Tuning a nanobody against a Marinobacter DUF4376 protein

The target is a DUF4376 domain-containing protein from Marinobacter, or possibly one domain of it: MKRSLQLNPDNRPATWAQIRERRDAHETAPIATAFGTFDCDPRSDARMAGSIELFDSLPTLQEGKLIWKRADNSFIQLTKAELEQVYAEVKTNRAARGAILHVKAEQFRQMSPAPTPAQLADLSFWLEE

The starting binder is a 123-residue nanobody: QVQLVESGGGLAQAGGSLRLSCAASGRTSSTDAMAWFRQPPGKEREFVAAGIWKVDSTYYADSVKGRFTISRDNAKNTVYLQMNSLKPEDTAVYYCAATDWVNALLPSDYDYWGQGTQVTVSS

In silico complex, binder last:
Amino acid sequence: MKRSLQLNPDNRPATWAQIRERRDAHETAPIATAFGTFDCDPRSDARMAGSIELFDSLPTLQEGKLIWKRADNSFIQLTKAELEQVYAEVKTNRAARGAILHVKAEQFRQMSPAPTPAQLADLSFWLEE
Amino acid sequence: QVQLVESGGGLAQAGGSLRLSCAASGRTSSTDAMAWFRQPPGKEREFVAAGIWKVDSTYYADSVKGRFTISRDNAKNTVYLQMNSLKPEDTAVYYCAATDWVNALLPSDYDYWGQGTQVTVSS
């Protein structure tokens, strides 16, 4: 099989715009917790915080538990304490991951050559040592 | 993306009945909770009824409990609102709404909205 002299777009060094775009996309990637993987975008955060604050008042409360949809579209029932633990883990792990992503973006910006878009699409690539 | 299409509104006498329908098309994972809201003349939009279909749960505003029933066609992603014992105060534009958040309560919690259908109840 003969390869073209022109590189596949996924094989060219990424631009700063592409690096920033992928960084921002990874910042809201779901977060694993002891109760499964949860969405962590700002809207999901507000929903979780509000549900904790109003927990005992929610009409969807069933025998001390709320049903919650996880990032893989599965459902889990959580007590208030369990939902608080999920929220704490999500906030902590998102903040830690976000800090890594911002440091890595600047490192990639300064590389010659910069990583390819294909490499940047893989979240684990950003999280490597 | 979800599109919601309401039908079944119209004019009714007090004590009468109407049945509203809301057909959902597109991404069905975005319709885990579906609800009816209404906006009476000169008033803010208010909650009427909701269904959370994967856990077979329904909820009603106090003002309609016992008179209105929300249901779903198991074969289709279509939600109904059966309105019995209608009162002039039920006069409003009725909206169907959908979201992927199973604890949604407020209009701001719902991502997709139908165009609305007018229900008018005369005394």

Residues are numbered sequentially along each chain, not by an antibody scheme. The target site spans helix residues including Arg43 and Arg47, a loop carrying Pro59, Thr60 and Gln62, and strand residues including Ile67, Trp68, Lys69 and Phe75. All structures and outcomes here are computed rather than measured, and real binding may differ. Each mutant is built on and compared with the baseline, the best design so far.

The first mutant combines T99W and N103Y in CDR3. The binder's Thr99 only grazes target Arg47, while Asn103 hydrogen-bonds to target Thr60 and the Ile67 backbone. The predicted effect is negative, and no reliable pose emerges. Added bulk or lost hydrogen bonds could be responsible, but the mutations cannot be separated.

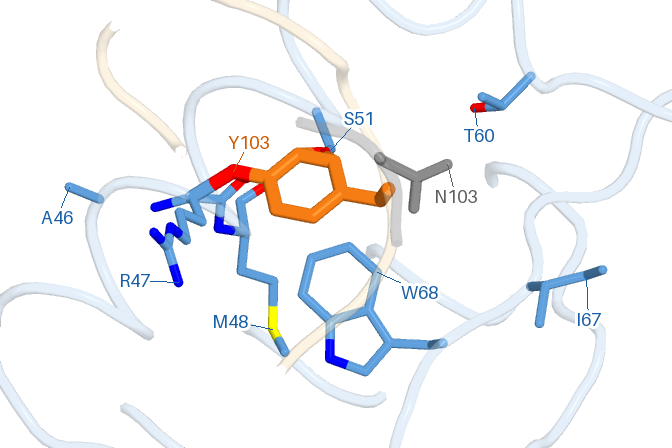
N103Y near target Thr60, Ile67 and Trp68, with the old side chain gray, the new one orange and the target blue. The close-ups each come from a single predicted structure, whose polar contacts are dashed; the discussion ignores those that don't recur across predictions.

W101F changes a CDR3 tryptophan that rests against target Arg47. This mutant is predicted to bind much more tightly and becomes the baseline. Phe101 keeps the Arg47 contact and also meets target Trp68. The smaller ring probably fits better between them, while still offering a flat face to the arginine.

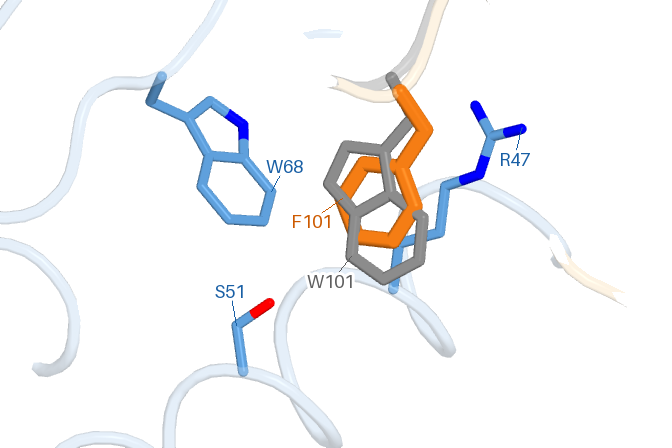
W101F beside target Arg47, Ser51 and Trp68.

Next come T31I in CDR1 and W53F and S57R in CDR2. Of the old residues, only Ser57 has a steady contact, a hydrogen bond to target Gln62. The modelled interface improves, and all three mutations are carried forward. Arg57 hydrogen-bonds to target Gln62 and Gln77 and lies against Gln62 and Ile67, while binder Val55 gains contact with Phe75. Ile31 and Phe53 make no lasting contact, so arginine's reach is a plausible explanation, though this mutant does not isolate it.

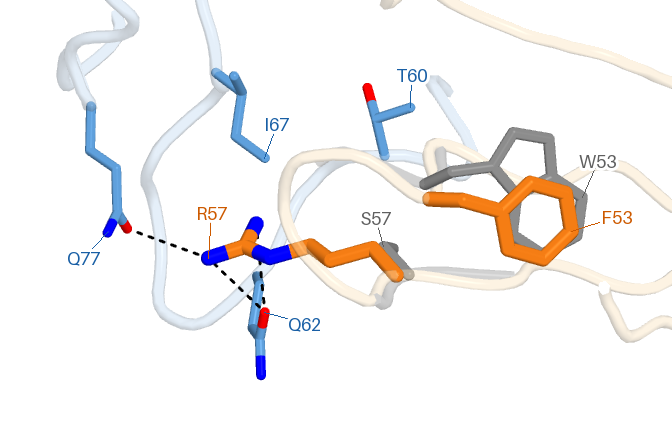
S57R and W53F with target Thr60, Gln62, Ile67 and Gln77.

D32Y replaces a CDR1 aspartate that sits against target Lys69 and forms a salt bridge with it. The mutation is predicted to be very harmful. Tyr32 touches target Lys69 and Phe75 and hydrogen-bonds to Asn73, but these contacts apparently cannot replace a compact, charged partner for the lysine.

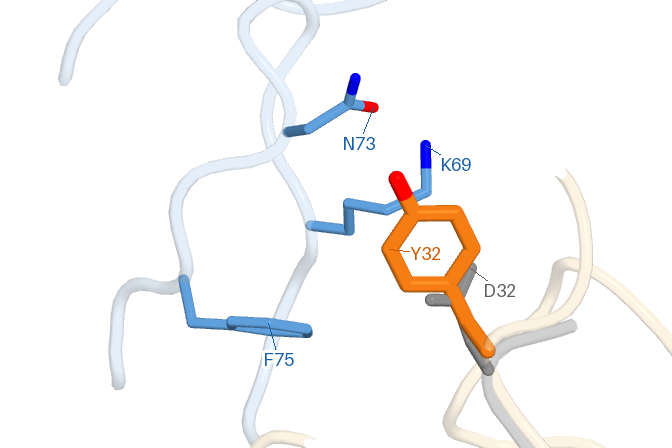
D32Y near target Lys69, Asn73 and Phe75.

Another mutant joins R57S, F101W and L106K. The binder's Arg57 engages target Gln62, Ile67 and Gln77, Phe101 meets Arg47 and Trp68, and Leu106 in CDR3 has no steady contact. Binding is predicted to be weaker. Ser57 barely reaches Gln62, Trp101 keeps only Arg47, and Lys106 finds no partner. The two reversions likely explain the decline.

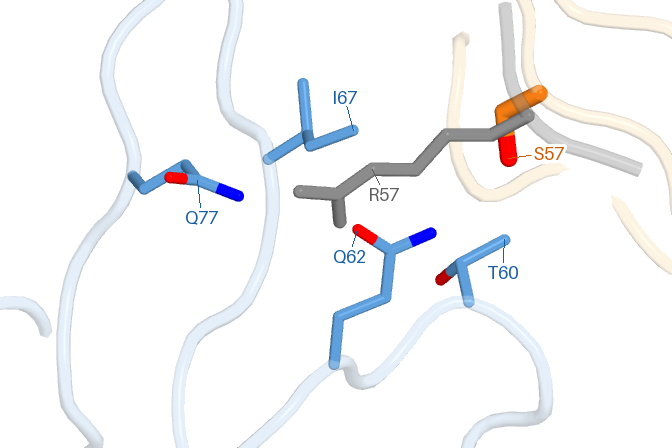
R57S with target Thr60, Gln62, Ile67 and Gln77.

D111F alters the CDR3 aspartate that forms a salt bridge with target Arg43. The modelled interface deteriorates sharply. Phe111 lies against Arg43 but cannot balance its charge. Elsewhere, binder Asn103 loses its hydrogen bond to Thr60, and binder Lys54 leaves Phe75 and sits near the like-charged Lys69. The salt bridge may therefore help position the whole nanobody.

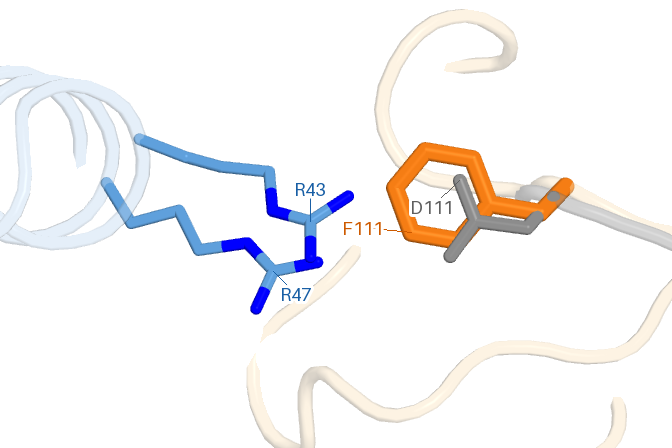
D111F beside target Arg43 and Arg47.

D32E and D111T together change the binder's salt-bridge partners for target Lys69 and Arg43. The predicted effect is strongly negative. Glu32 preserves its bridge, whereas Thr111 hardly touches Arg43, and binder Lys54 again approaches Lys69. The lost charge at 111 is the likelier cause, although the longer glutamate may also cost something.

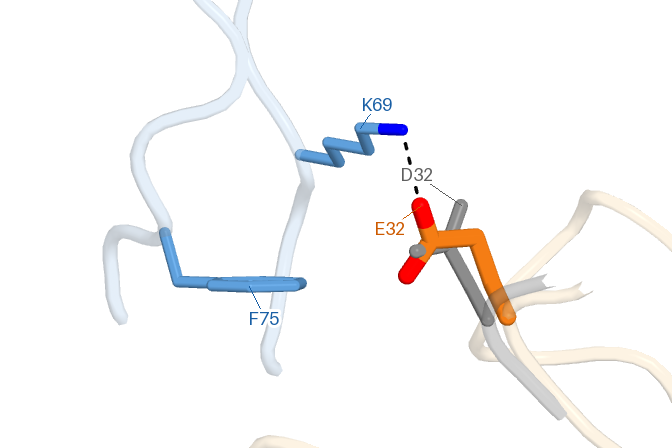
D32E near target Lys69 and Phe75.

D32S puts a small polar residue in place of the aspartate paired with target Lys69. This mutant is predicted to bind much more weakly. Ser32 hydrogen-bonds to the lysine but loses both the salt bridge and the packing. Since small and large neutral residues both fare poorly, bulk alone seems not to be the issue.

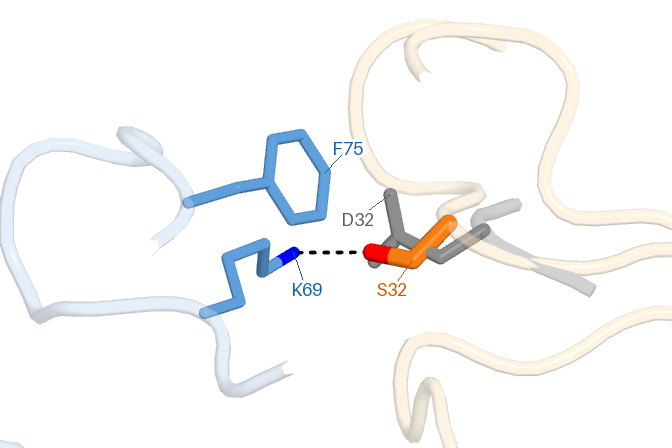
D32S near target Lys69 and Phe75.

R57S is now tested alone, removing the arginine that contacts target Gln62, Ile67 and Gln77. It is predicted to be harmful. Ser57 only brushes Gln62 and Ile67, presumably because it is too short. This supports a real share for Arg57 in the earlier triple mutant's predicted gain.

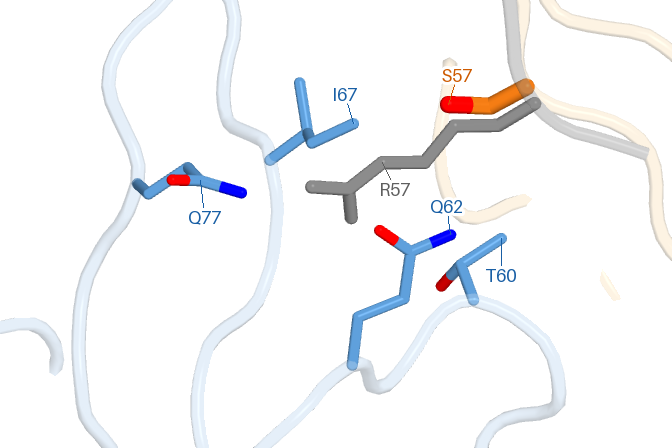
R57S among target Thr60, Gln62, Ile67 and Gln77.

N103D changes the asparagine that hydrogen-bonds to target Thr60 and the Ile67 backbone and, in this baseline, touches Leu66. The predicted effect is heavily negative, with no dependable pose. Aspartate has nearly the same shape, but it cannot donate a side-chain hydrogen bond and brings a charge near hydrophobic residues. Either difference could matter.

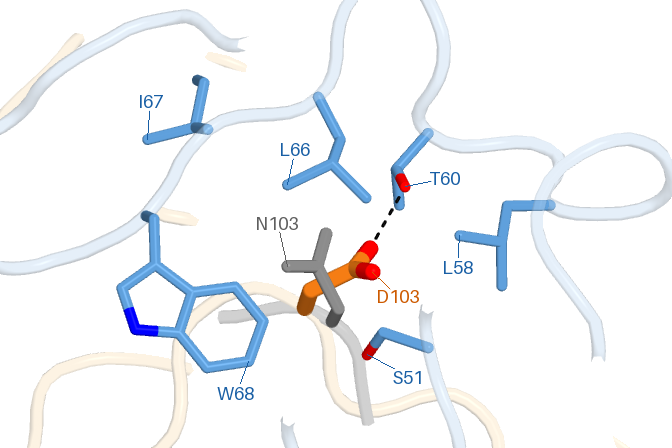
N103D among target Leu58, Thr60, Leu66 and Ile67.

The following mutant carries I52T, F101D and N103G. The binder's Ile52, in CDR2, grazes target Thr60, Phe101 meets Arg47 and Trp68, and Asn103 bonds to Thr60 and Ile67. Predicted binding is far weaker, and the complex cannot be placed with confidence. Losing the ring and the amide together probably undermines CDR3, and an acid near Arg47 does not rescue the combination.

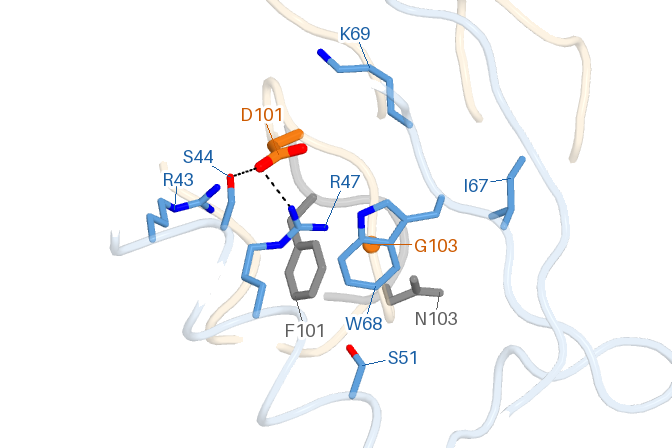
N103G and F101D near target Arg47, Ile67 and Trp68.

R57I, F101W and N103G together alter the binder residues facing target Gln62, Arg47 and Thr60, respectively. The modelled interface deteriorates greatly. Ile57 touches target Leu61 instead, and Gly103 barely meets Ile67 and Trp68. Trp101 reaches both Arg47 and Trp68 here, and new contacts appear elsewhere, but they seem not to offset the hydrogen bonds lost at 57 and 103.

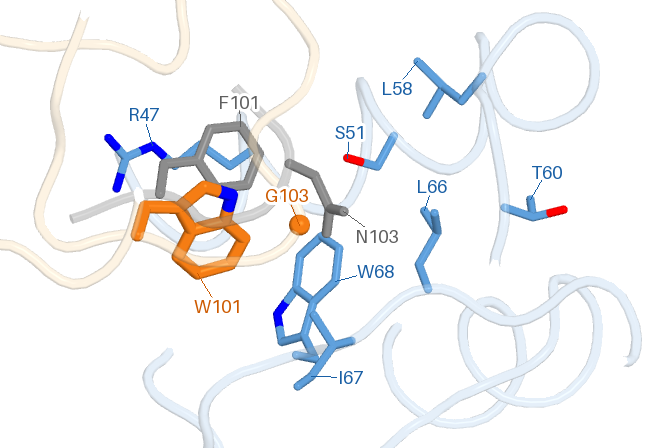
N103G and F101W with target Arg47, Thr60, Ile67 and Trp68.

D32N and R57K are conservative swaps of the binder residues that engage target Lys69 and the patch around Gln62. The pair is predicted to be harmful. Asn32 scarcely touches Lys69, and Lys57 keeps only a hydrogen bond to Gln62. The drop is smaller than with tyrosine or serine at 32, so aspartate's shape may count along with its charge, though the contacts do not explain this difference.

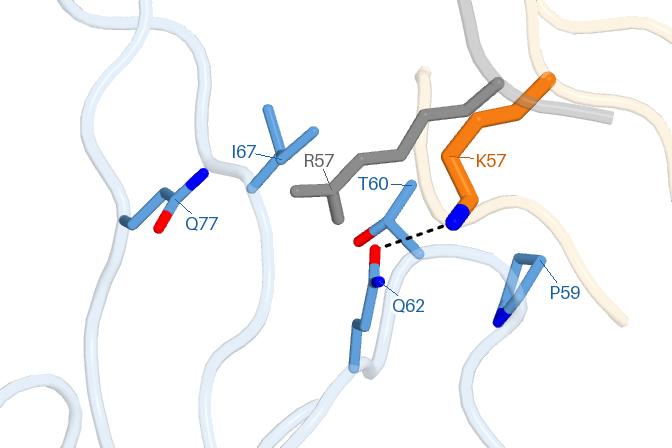
R57K near target Gln62, Ile67 and Gln77.

R57Y and N103I replace the binder's hydrogen-bonding partners for target Gln62 and Gln77, and for Thr60 and the Ile67 backbone. Much weaker binding is predicted. Tyr57 settles against target Leu61 and Ile67, and Ile103 against Leu58 and Leu66, while binder Val55 loses Ile67. Hydrophobic contact appears to be a poor trade for those hydrogen bonds.

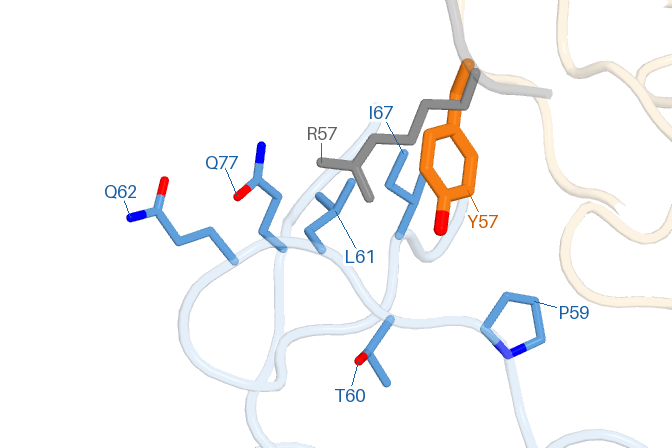
R57Y beside target Leu61, Gln62, Ile67 and Gln77.

F101L exchanges the ring that meets target Arg47 and Trp68 for a branched aliphatic side chain. It is predicted to be very harmful and yields no trustworthy pose. Hydrophobicity alone seems insufficient: phenylalanine and tryptophan can both present an aromatic face to arginine, and leucine cannot.

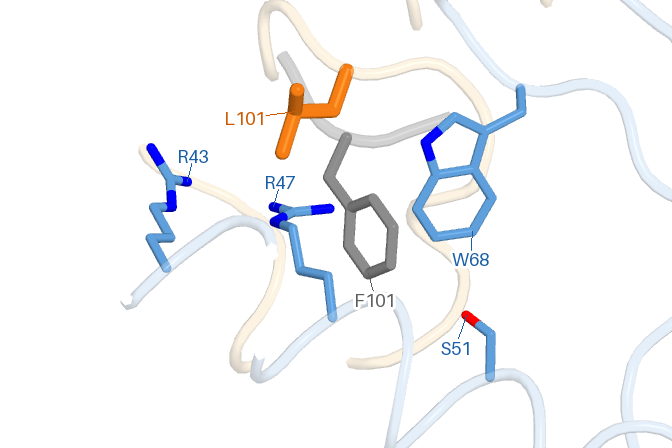
F101L near target Arg43, Arg47 and Trp68.

D109Y and D111S remove two CDR3 acids. Asp109 just brushes target Arg43 and Arg47, and Asp111 pairs with Arg43. The predicted effect is large and negative. Neither new residue holds a steady contact, and the hydrogen bonds from binder Arg57 to Gln62 and from Asn103 to Thr60 disappear. This fits a need for negative charge near Arg43, although the share due to D109Y is unknown.

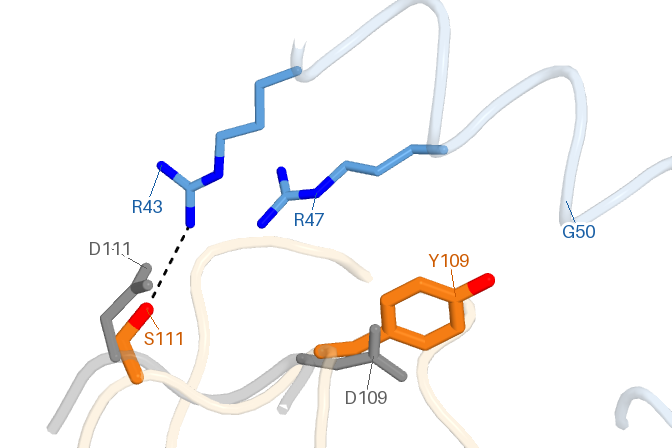
D111S and D109Y near target Arg43 and Arg47.

I52V and Y59R both lie in CDR2, where Ile52 grazes target Thr60 and Tyr59 rests on Pro59 and Thr60. This mutant is predicted to bind more tightly and becomes the baseline. Val52 still barely touches Thr60, and Arg59 keeps only Pro59. Binder Arg57 and Asn103 now both lie against Thr60, and Asn103 gains a hydrogen bond to its backbone, though Val102 loses Ile67. The pair may let the neighbors close around Thr60, but neither mutation can be credited alone.

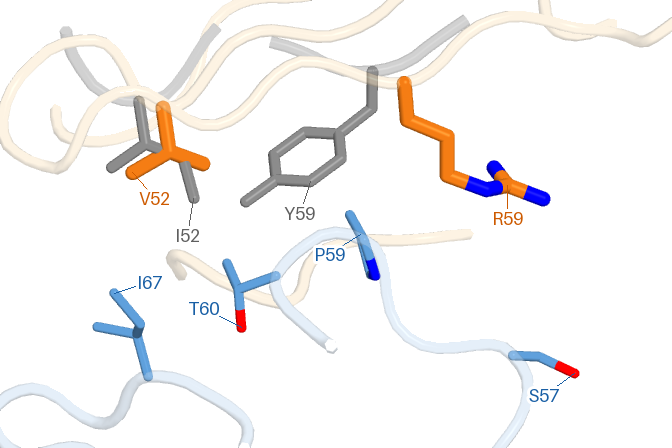
Y59R and I52V near target Pro59, Thr60 and Ile67.

The best design overall carries T31I, I52V, W53F, S57R, Y59R and W101F. It has a confidently modelled interface and is predicted to bind much more tightly than the start: QVQLVESGGGLAQAGGSLRLSCAASGRTSSIDAMAWFRQPPGKEREFVAAGVFKVDRTRYADSVKGRFTISRDNAKNTVYLQMNSLKPEDTAVYYCAATDFVNALLPSDYDYWGQGTQVTVSS

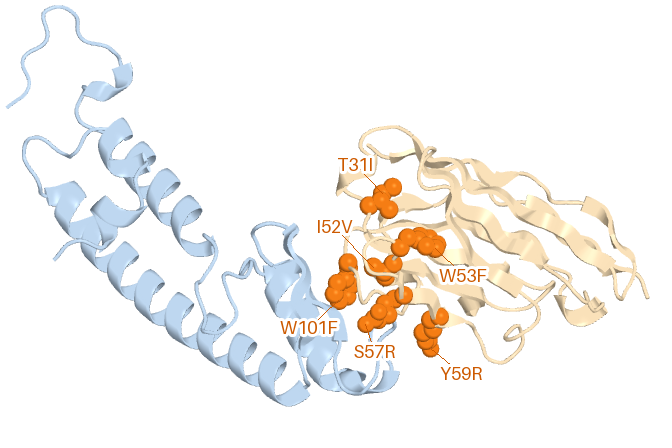
The final complex, with the target pale blue, the binder pale orange and side chains that differ from the start as orange spheres.

Against this target, the predictions favor acids opposite the basic residues: binder Asp32 for Lys69 and Asp111 for Arg43. Asp100 also pairs with Arg47, but is never varied. Position 101 does best with an aromatic ring against target Arg47 and Trp68, with phenylalanine ahead of tryptophan. Position 103 favors asparagine's neutral amide, bonded to target Thr60 and the Ile67 backbone, and position 57 favors arginine's long, polar reach across Thr60, Gln62 and Ile67. Binder Lys54 and Val55 cover target Phe75, and Arg59 rests on Pro59, though none is tested alone.

The predictions disfavor neutralizing Asp32 or Asp111, removing the ring at 101, charging position 103, and trading the hydrogen bonds at 57 and 103 for hydrophobic contact. Extra contacts count for little in these models when a well-matched charge or hydrogen bond is given up to make them.